Shaping a small helical binder against gluconokinase

The binder covered a mixed surface on bacterial gluconokinase. At one side lay a cluster of aspartates, followed by a short helix and loop presenting valine, methionine and alanine. At the other, a loop offered a phenylalanine and exposed backbone before running into another helix.

Target sequence: MSDGRYVVMGVSGCGKSLIGAMLAARLGAIFHDGDDLHPPANVAKMARGTPLTDADRAPWLDEVGRVLRVPNIVVACSALRRIYRARITEAAGAPVTFLYLRGTRATLQARVSNRPGHFMPAALLDSQLATLEEPGPEERAVTADIEQPPDAVVAALIAGLQAEGAPS

Starting binder, 82 residues: DHDDDDDDDDDEEAKIKFEFRLWFLYKVLKRRIKRIIKDILKRSGNDDPRVYLFLVDFFEEHLGDFMYEIQDSFNSFLDFIN

Predicted complex (target, then binder):
């Protein structure tokens, strides 16, 4: 675990940054918010209100992977599509474990509705759920349900990581 | 989207497009505010992560409220001109 490379993934509103920071503290790991890793060109494009394309995402996903070249690290990144996760892993040059924060649509909608002051478009959740490709059995992943307190979510992730690494 | 239809469906699409554009701007502004807070705390010699997290949460909440006000103003403008 202390030599692992982790990406906390999921749709907006699932708690990636909070859970990622809490997990990193429990592991004694470095934490990066993936939104902070966009290259200047992407930041400028977003500042003009223009959506990013997959071509724009490519260098960003490479930067997420580059940060993961150092072990004992947690990065929060939506990483909704399998090809994004594959690109991150390729850029890391080492195995990356994806920590999928899963919630029902109802739970995610309720969290969006009950979090005052955090701006999120009404259609964003549906758009992201439509884009989401849950980690497949061939991927290095641990899934934790978000229908529990943050401490329990972190504990579930750690338990899943221990099970993955346990000798059989 | 059809401008020649000149109906509420075109307005609703415009509202959604604006909302997503505003959300991208919100992400950029959050990143900038975090950098500013880090810079201020560094210059004042404060390395307490609880102070950082409190300030980030405080400013992100207020920025989010402002984003909703901007969206509401845009929606009201479209409703008024139709």
């Amino acid at each position: 675990m202390s030599d692992g490379r982790y990406v906390v993934m999921g749709v907006s509103g699932c708690g990636k940054s909070l859970i990622g920071a809490m997990l990193a503290a429990r592991l004694g790991a470095i934490f990066h918010d993936g939104d902070d890793l966009h290259p200047p060109a992407n930041v400028a494009k977003m500042a003009r209100g223009t959506p990013l394309t997959d071509a724009d995402r490519a260098p960003w996903l490479d930067e997420v992977g580059r940060v993961l070249r150092v072990p004992n690290i947690v990065v929060a990144c939506s990483a909704l599509r399998r090809i994004y996760r594959a690109r991150i892993t390729e850029a890391a040059g080492a195995p990356v474990t994806f920590l999928y924060l899963r919630g029902t649509r109802a739970t995610l909608q309720a969290r969006v509705s009950n979090r005052p002051g955090h701006f999120m478009p009404a259609a964003l959740l549906d758009s992201q759920l439509a884009t989401l490709e849950e980690p497949g059995p061939e991927e290095r992943a641990v899934t934790a349900d978000i229908e529990q307190p943050p401490d329990a979510v972190v504990a579930a992730l750690i338990a899943g990581l221990q099970a993955e690494g346990a000798p059989s | 989207d059809h401008d020649d239809d000149d109906d509420d469906d075109d307005d609703e699409e415009a509202k959604i497009k604006f909302e997503f554009r505003l959300w991208f701007l919100y992400k950029v502004l959050k990143r900038r505010i975090k950098r500013i807070i880090k810079d201020i705390l560094k210059r004042s010699g404060n390395d307490d992560p609880r102070v950082y997290l409190f300030l980030v949460d405080f400013f992100e909440e207020h920025l989010g409220d402002f984003m909703y006000e901007i969206q509401d103003s845009f929606n009201s403008f479209l409703d008024f001109i139709n």

The binder's first helix spanned this surface. Its K27 and K34 formed salt bridges with the target's aspartates (D33, D35 and D36), its F24 and V28 lay against target M46, and its F20 and W23 met target P121 and L124. Residues from both binder helices surrounded target F119.

All structures and outcomes here were computed, and none has been checked by experiment. Each candidate added swaps to the working design, the best binder up to that point. Swaps always refer to binder residues.

1. The first candidate, F20V with R31Y, was predicted to be damaging. Binder F20 had rested on target P121, A123 and L124, while R31 had hydrogen-bonded to the target backbone at D36 and H38. Valine has less reach and tyrosine lacks arginine's charge, but the complex could not be modeled reliably, so the cause stayed uncertain.

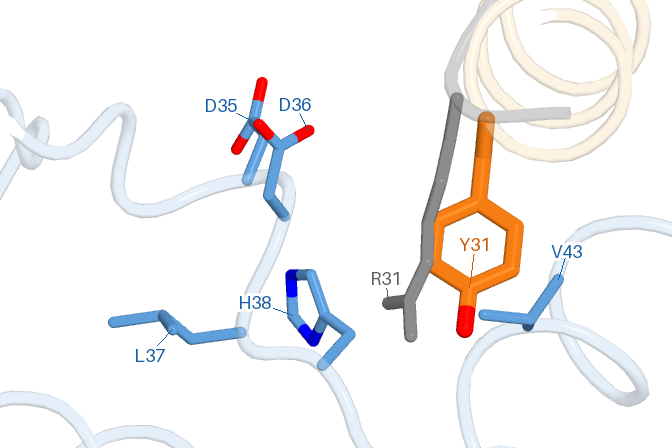
R31Y near target D35, D36 and H38, with the old side chain gray, the new one orange and target residues blue. In every panel, a dashed line is a polar contact in that particular model; a bond that most other predictions lack is treated as absent in the text.

2. R21L, F24I and E61D together were predicted to be severely damaging. No dependable binding arrangement emerged. The swaps removed an arginine that had bonded to target G49 and a ring that had covered target M46 and P51, both likelier losses than shortening the peripheral E61.

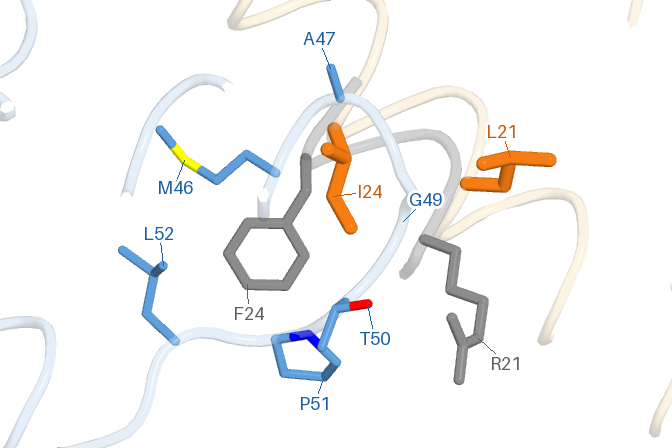
F24I and R21L beside target M46, G49 and P51.

3. Pairing F24N with R31L was also damaging in the prediction, so the starting design stayed. The binder's placement was again unclear. A small polar asparagine plausibly made a poor substitute for a ring against target M46 and P51, though its effect was not isolated.

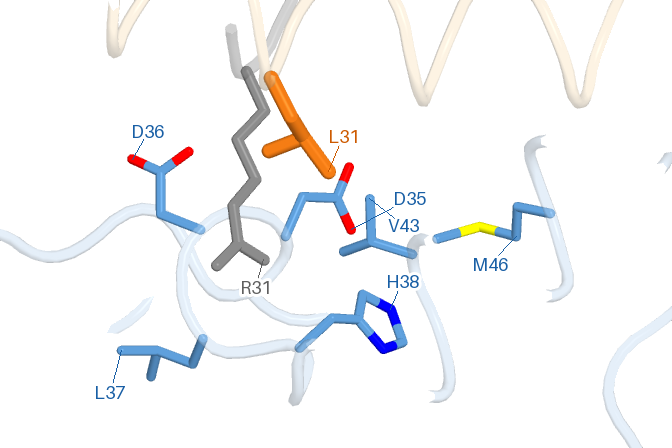
R31L among target D36, H38 and V43.

4. R31L returned with G64S, a combination predicted to be advantageous. Binder L31 gave up arginine's backbone hydrogen bonds but lay against target D36 and V43. S64 traded glycine's bond to target G117 for bonds to the backbone of H118 and F119, and binder D72 gained a salt bridge with target R115. A closer hold on that loop may have helped. Both swaps entered the working design.

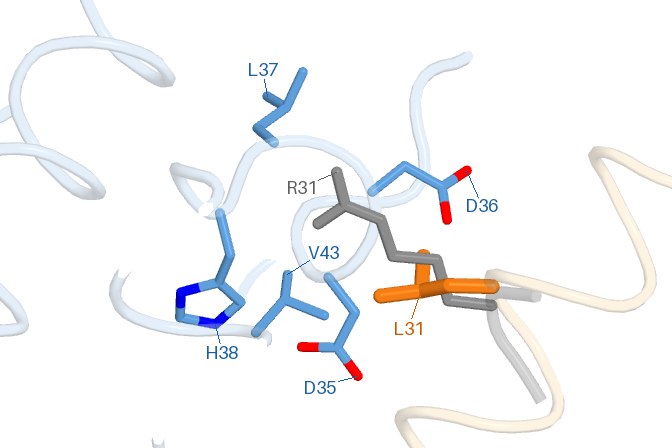
R31L beside target D36 and V43.

5. The prediction for F20N, L25R and Y26R was strongly damaging. These swaps took away the rings that had met target L124 and F119, whereas binder L25 had lacked a consistent partner. Polar replacements may have suited those greasy surfaces poorly, but there was no trustworthy model to confirm it.

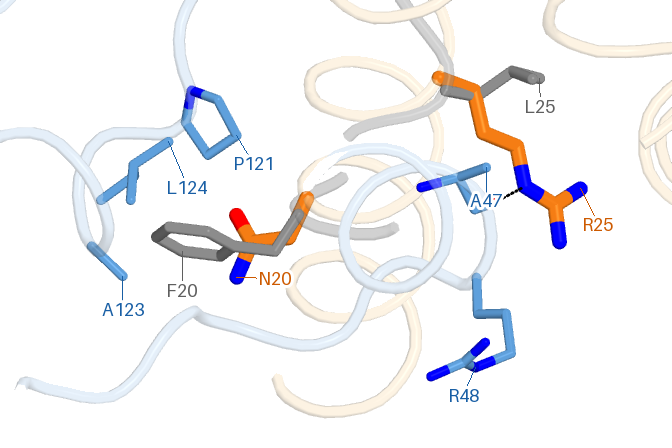
F20N and L25R with target A47, P121, A123 and L124.

6. W23F, V28G and E61R were predicted to be highly advantageous. The smaller F23 kept tryptophan's partners and added target M120, G28 drew back from target V43, M46 and A47, and R61 reached target P116. Less bulk may have let the helix settle better, since binder I16 and F20 also gained contacts with target A123 and S127, respectively. All three swaps were carried forward, their separate shares unknown.

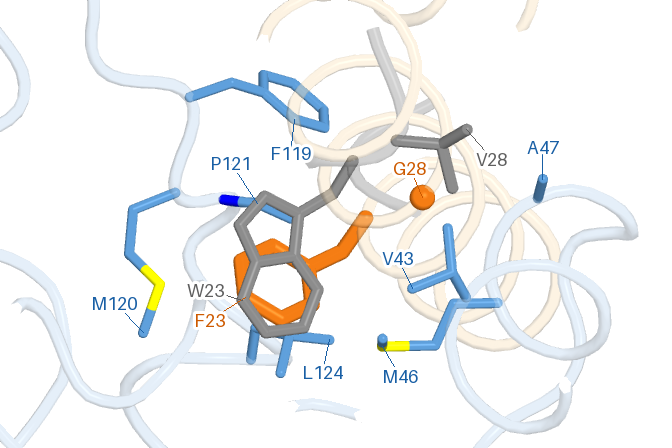
W23F and V28G with target V43, M46, M120 and L124.

7. Next came F24Y and E60V, predicted to be advantageous. Y24 kept the same target partners, M46, G49, T50 and P51, while V60 sat against target G117, which glutamate had only grazed. Some contacts disappeared, including binder F23's with target F119, so the structure did not fully explain the gain. The working design took both swaps.

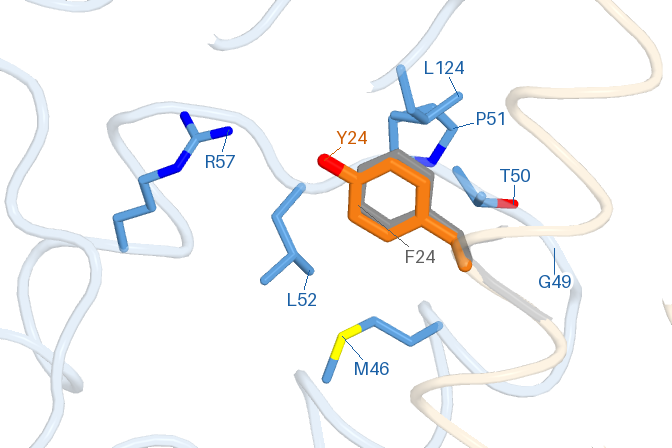
F24Y against target M46, G49, T50 and P51.

8. Y26F with R32I was predicted to be tolerated, with no real change. F26 lost tyrosine's hydrogen bond to target G117 but still covered H118 and F119, suggesting that the ring mattered more than its hydroxyl. Binder position 32 shifted from target A47 to V43. Neither swap was kept.

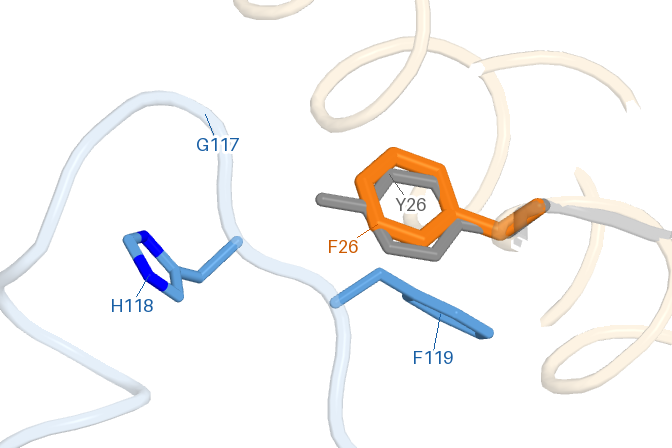
Y26F beside target G117, H118 and F119.

9. Combining F23Y, Y24N and G28A was predicted to be damaging. Although Y23 gained a hydrogen bond to target S12, N24 no longer reached target P51. A28 pressed on target M46 and A47, while binder L31 and R32 lost their hold on that same helix. Either the missing ring or the added methyl group could have outweighed the new bond.

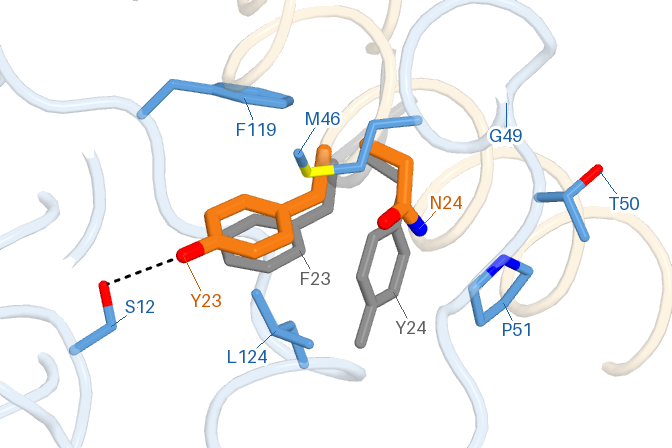
Y24N and F23Y with target S12, M46, P51 and F119.

10. A candidate carrying E19I, F23N and Y68V came out as damaging in the prediction. I19 and V68 lost hydrogen bonds to the target backbone at A123 and M120, respectively, and N23 retained only target L124. The salt bridge from binder K27 to target D35 went too, so the interface had thinned in several places.

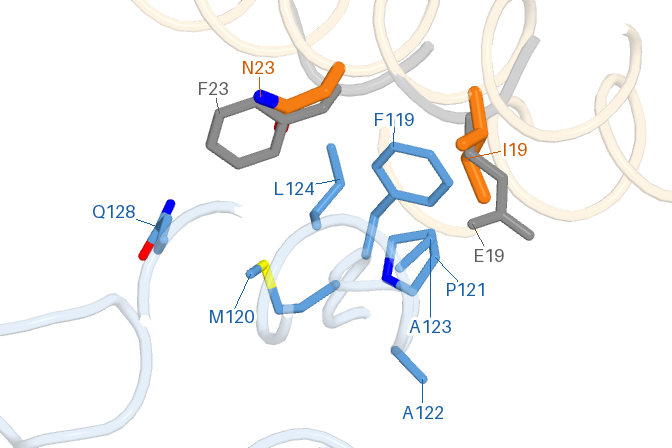
F23N and E19I near target M120, P121, A123 and L124.

11. F20I and L22Y were predicted to be damaging as a pair. I20 touched target A123 but fell short of L124 and S127, and binder F23 lost target M120. Y22 still met target F119, though its larger ring may have fitted less comfortably. Either swap could have been responsible.

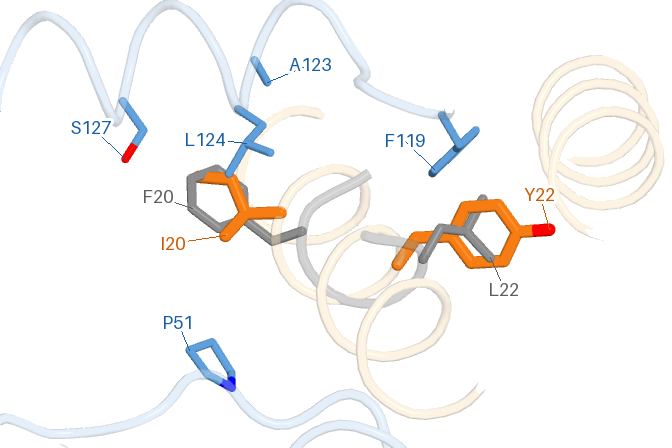
F20I and L22Y with target F119, A123, L124 and S127.

12. R21I, K27F and Y68H were tolerated, leaving predicted binding about level. F27 gave up the salt bridge to target D35 but still lay against it, and H68 bonded to the target backbone at H118 instead of M120. Position 21 remained marginal. New bonds from binder R35 to target D36 and H38 may have compensated, and the working design stood.

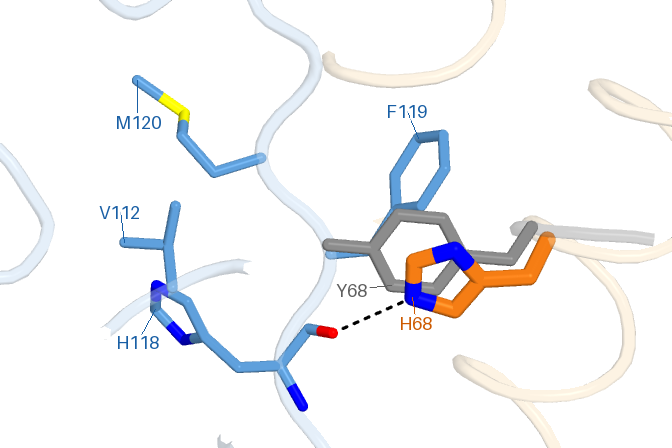
Y68H near target H118, F119 and M120.

13. The prediction was essentially neutral for F20E with Y26F, and neither was adopted. F26 again kept its ring on target H118 and F119. E20 lay against target P51 and L124, presumably through its carbon stem, which suggested that position 20 did not require a ring.

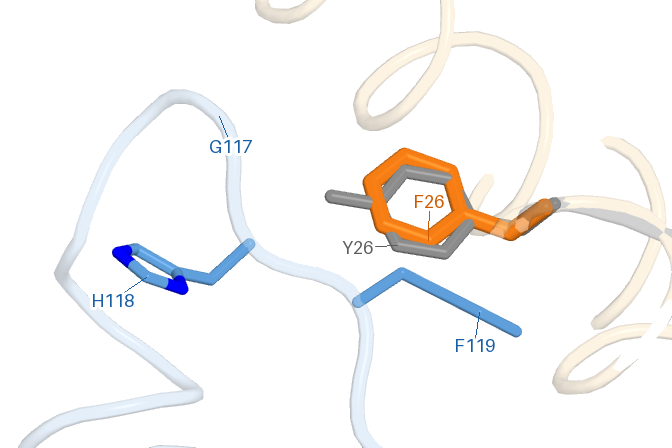
Y26F against target G117, H118 and F119.

14. D1G, H2G and G28A were predicted to be damaging. The first two positions had no lasting target contact before or after. As in candidate 9, A28 met target M46 and A47 while binder L31 lost target V43 and binder R32 lost target A47. The repeat suggested that even a methyl group propped the helices apart, although the terminal glycines might also have contributed.

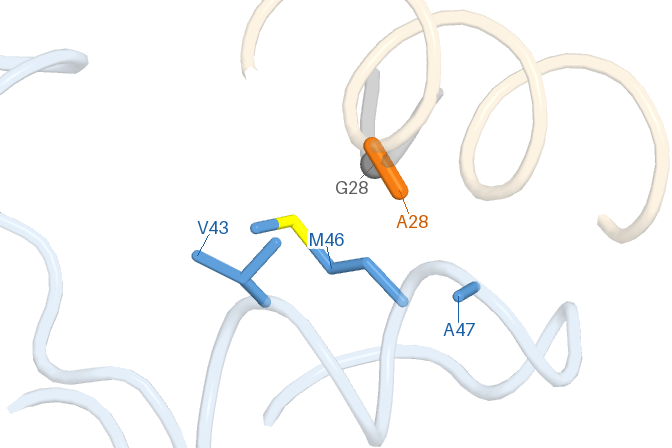
G28A facing target V43, M46 and A47.

15. For E19M with Q71A, the predicted effect was damaging. M19 touched target P121 and L124 but lost glutamate's hydrogen bond to the A123 backbone, and binder F20 slipped off A123 as well. A71 still reached target F119. The lost bond, shared with candidate 10, was a plausible cause.

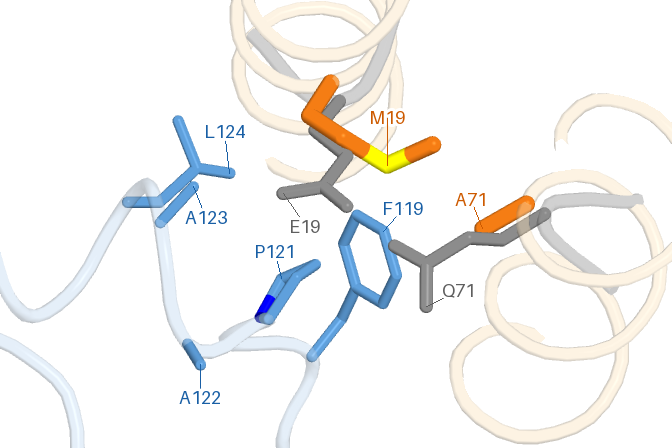
E19M and Q71A with target F119, P121, A123 and L124.

16. F20E, K42E and R61Y were predicted to be tolerated, making little difference. E20 kept only target L124, position 42 stayed off the interface, and Y61 covered target P116 and G117 as arginine had. Positive charge therefore seemed dispensable at position 61. The swaps were not retained.

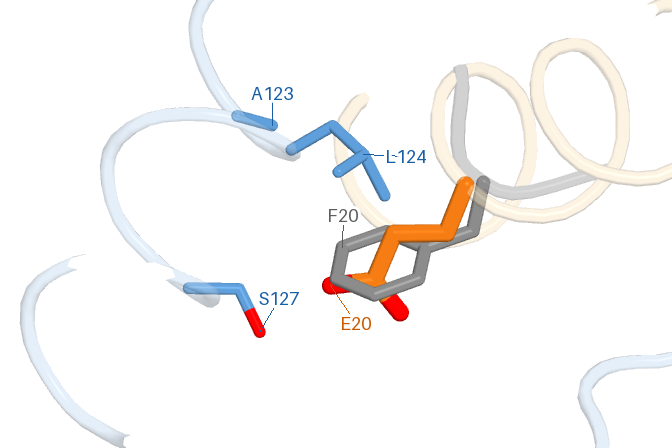
F20E near target A123, L124 and S127.

The best design overall was candidate 7, which carried W23F, F24Y, V28G, R31L, E60V, E61R and G64S. It was predicted to bind far better than the start, and its interface was modeled with confidence.

Final sequence: DHDDDDDDDDDEEAKIKFEFRLFYLYKGLKLRIKRIIKDILKRSGNDDPRVYLFLVDFFVRHLSDFMYEIQDSFNSFLDFIN

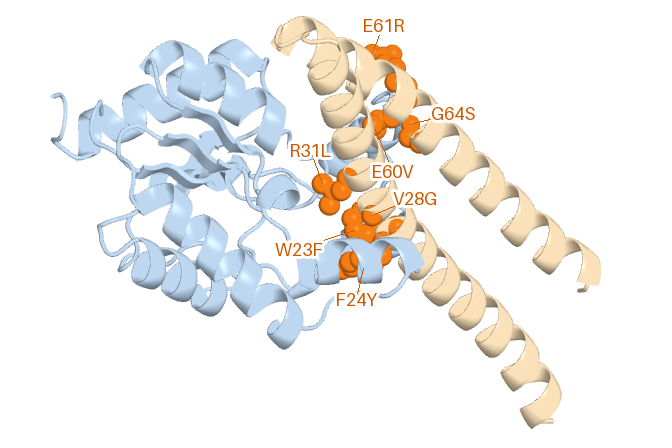
The final complex, with the target pale blue, the binder pale orange and side chains that differ from the start as orange spheres.

Because swaps came in groups, the lessons for single positions are inferences. The predictions favored an aromatic center on the binder: phenylalanine at 23 against target M120, P121 and L124, tyrosine at 24 over target M46 and P51, and either ring at 26 beside target F119. Binder L22, M67, Y68 and Q71 completed the enclosure of F119. Facing target V43, they favored glycine at 28 and accommodated leucine at 31.

Around that center, the predictions favored hydrogen bonds to exposed target backbone, from glutamate at 19, serine at 64 and tyrosine or histidine at 68. Binder K34 paired with the target's aspartates, while positions 20, 27 and 61 accepted some quite different side chains. The changes to avoid, going by the candidates predicted to be damaging, were removing the rings at 23, 24 or 26, adding bulk at 28, and putting a nonpolar residue at 19.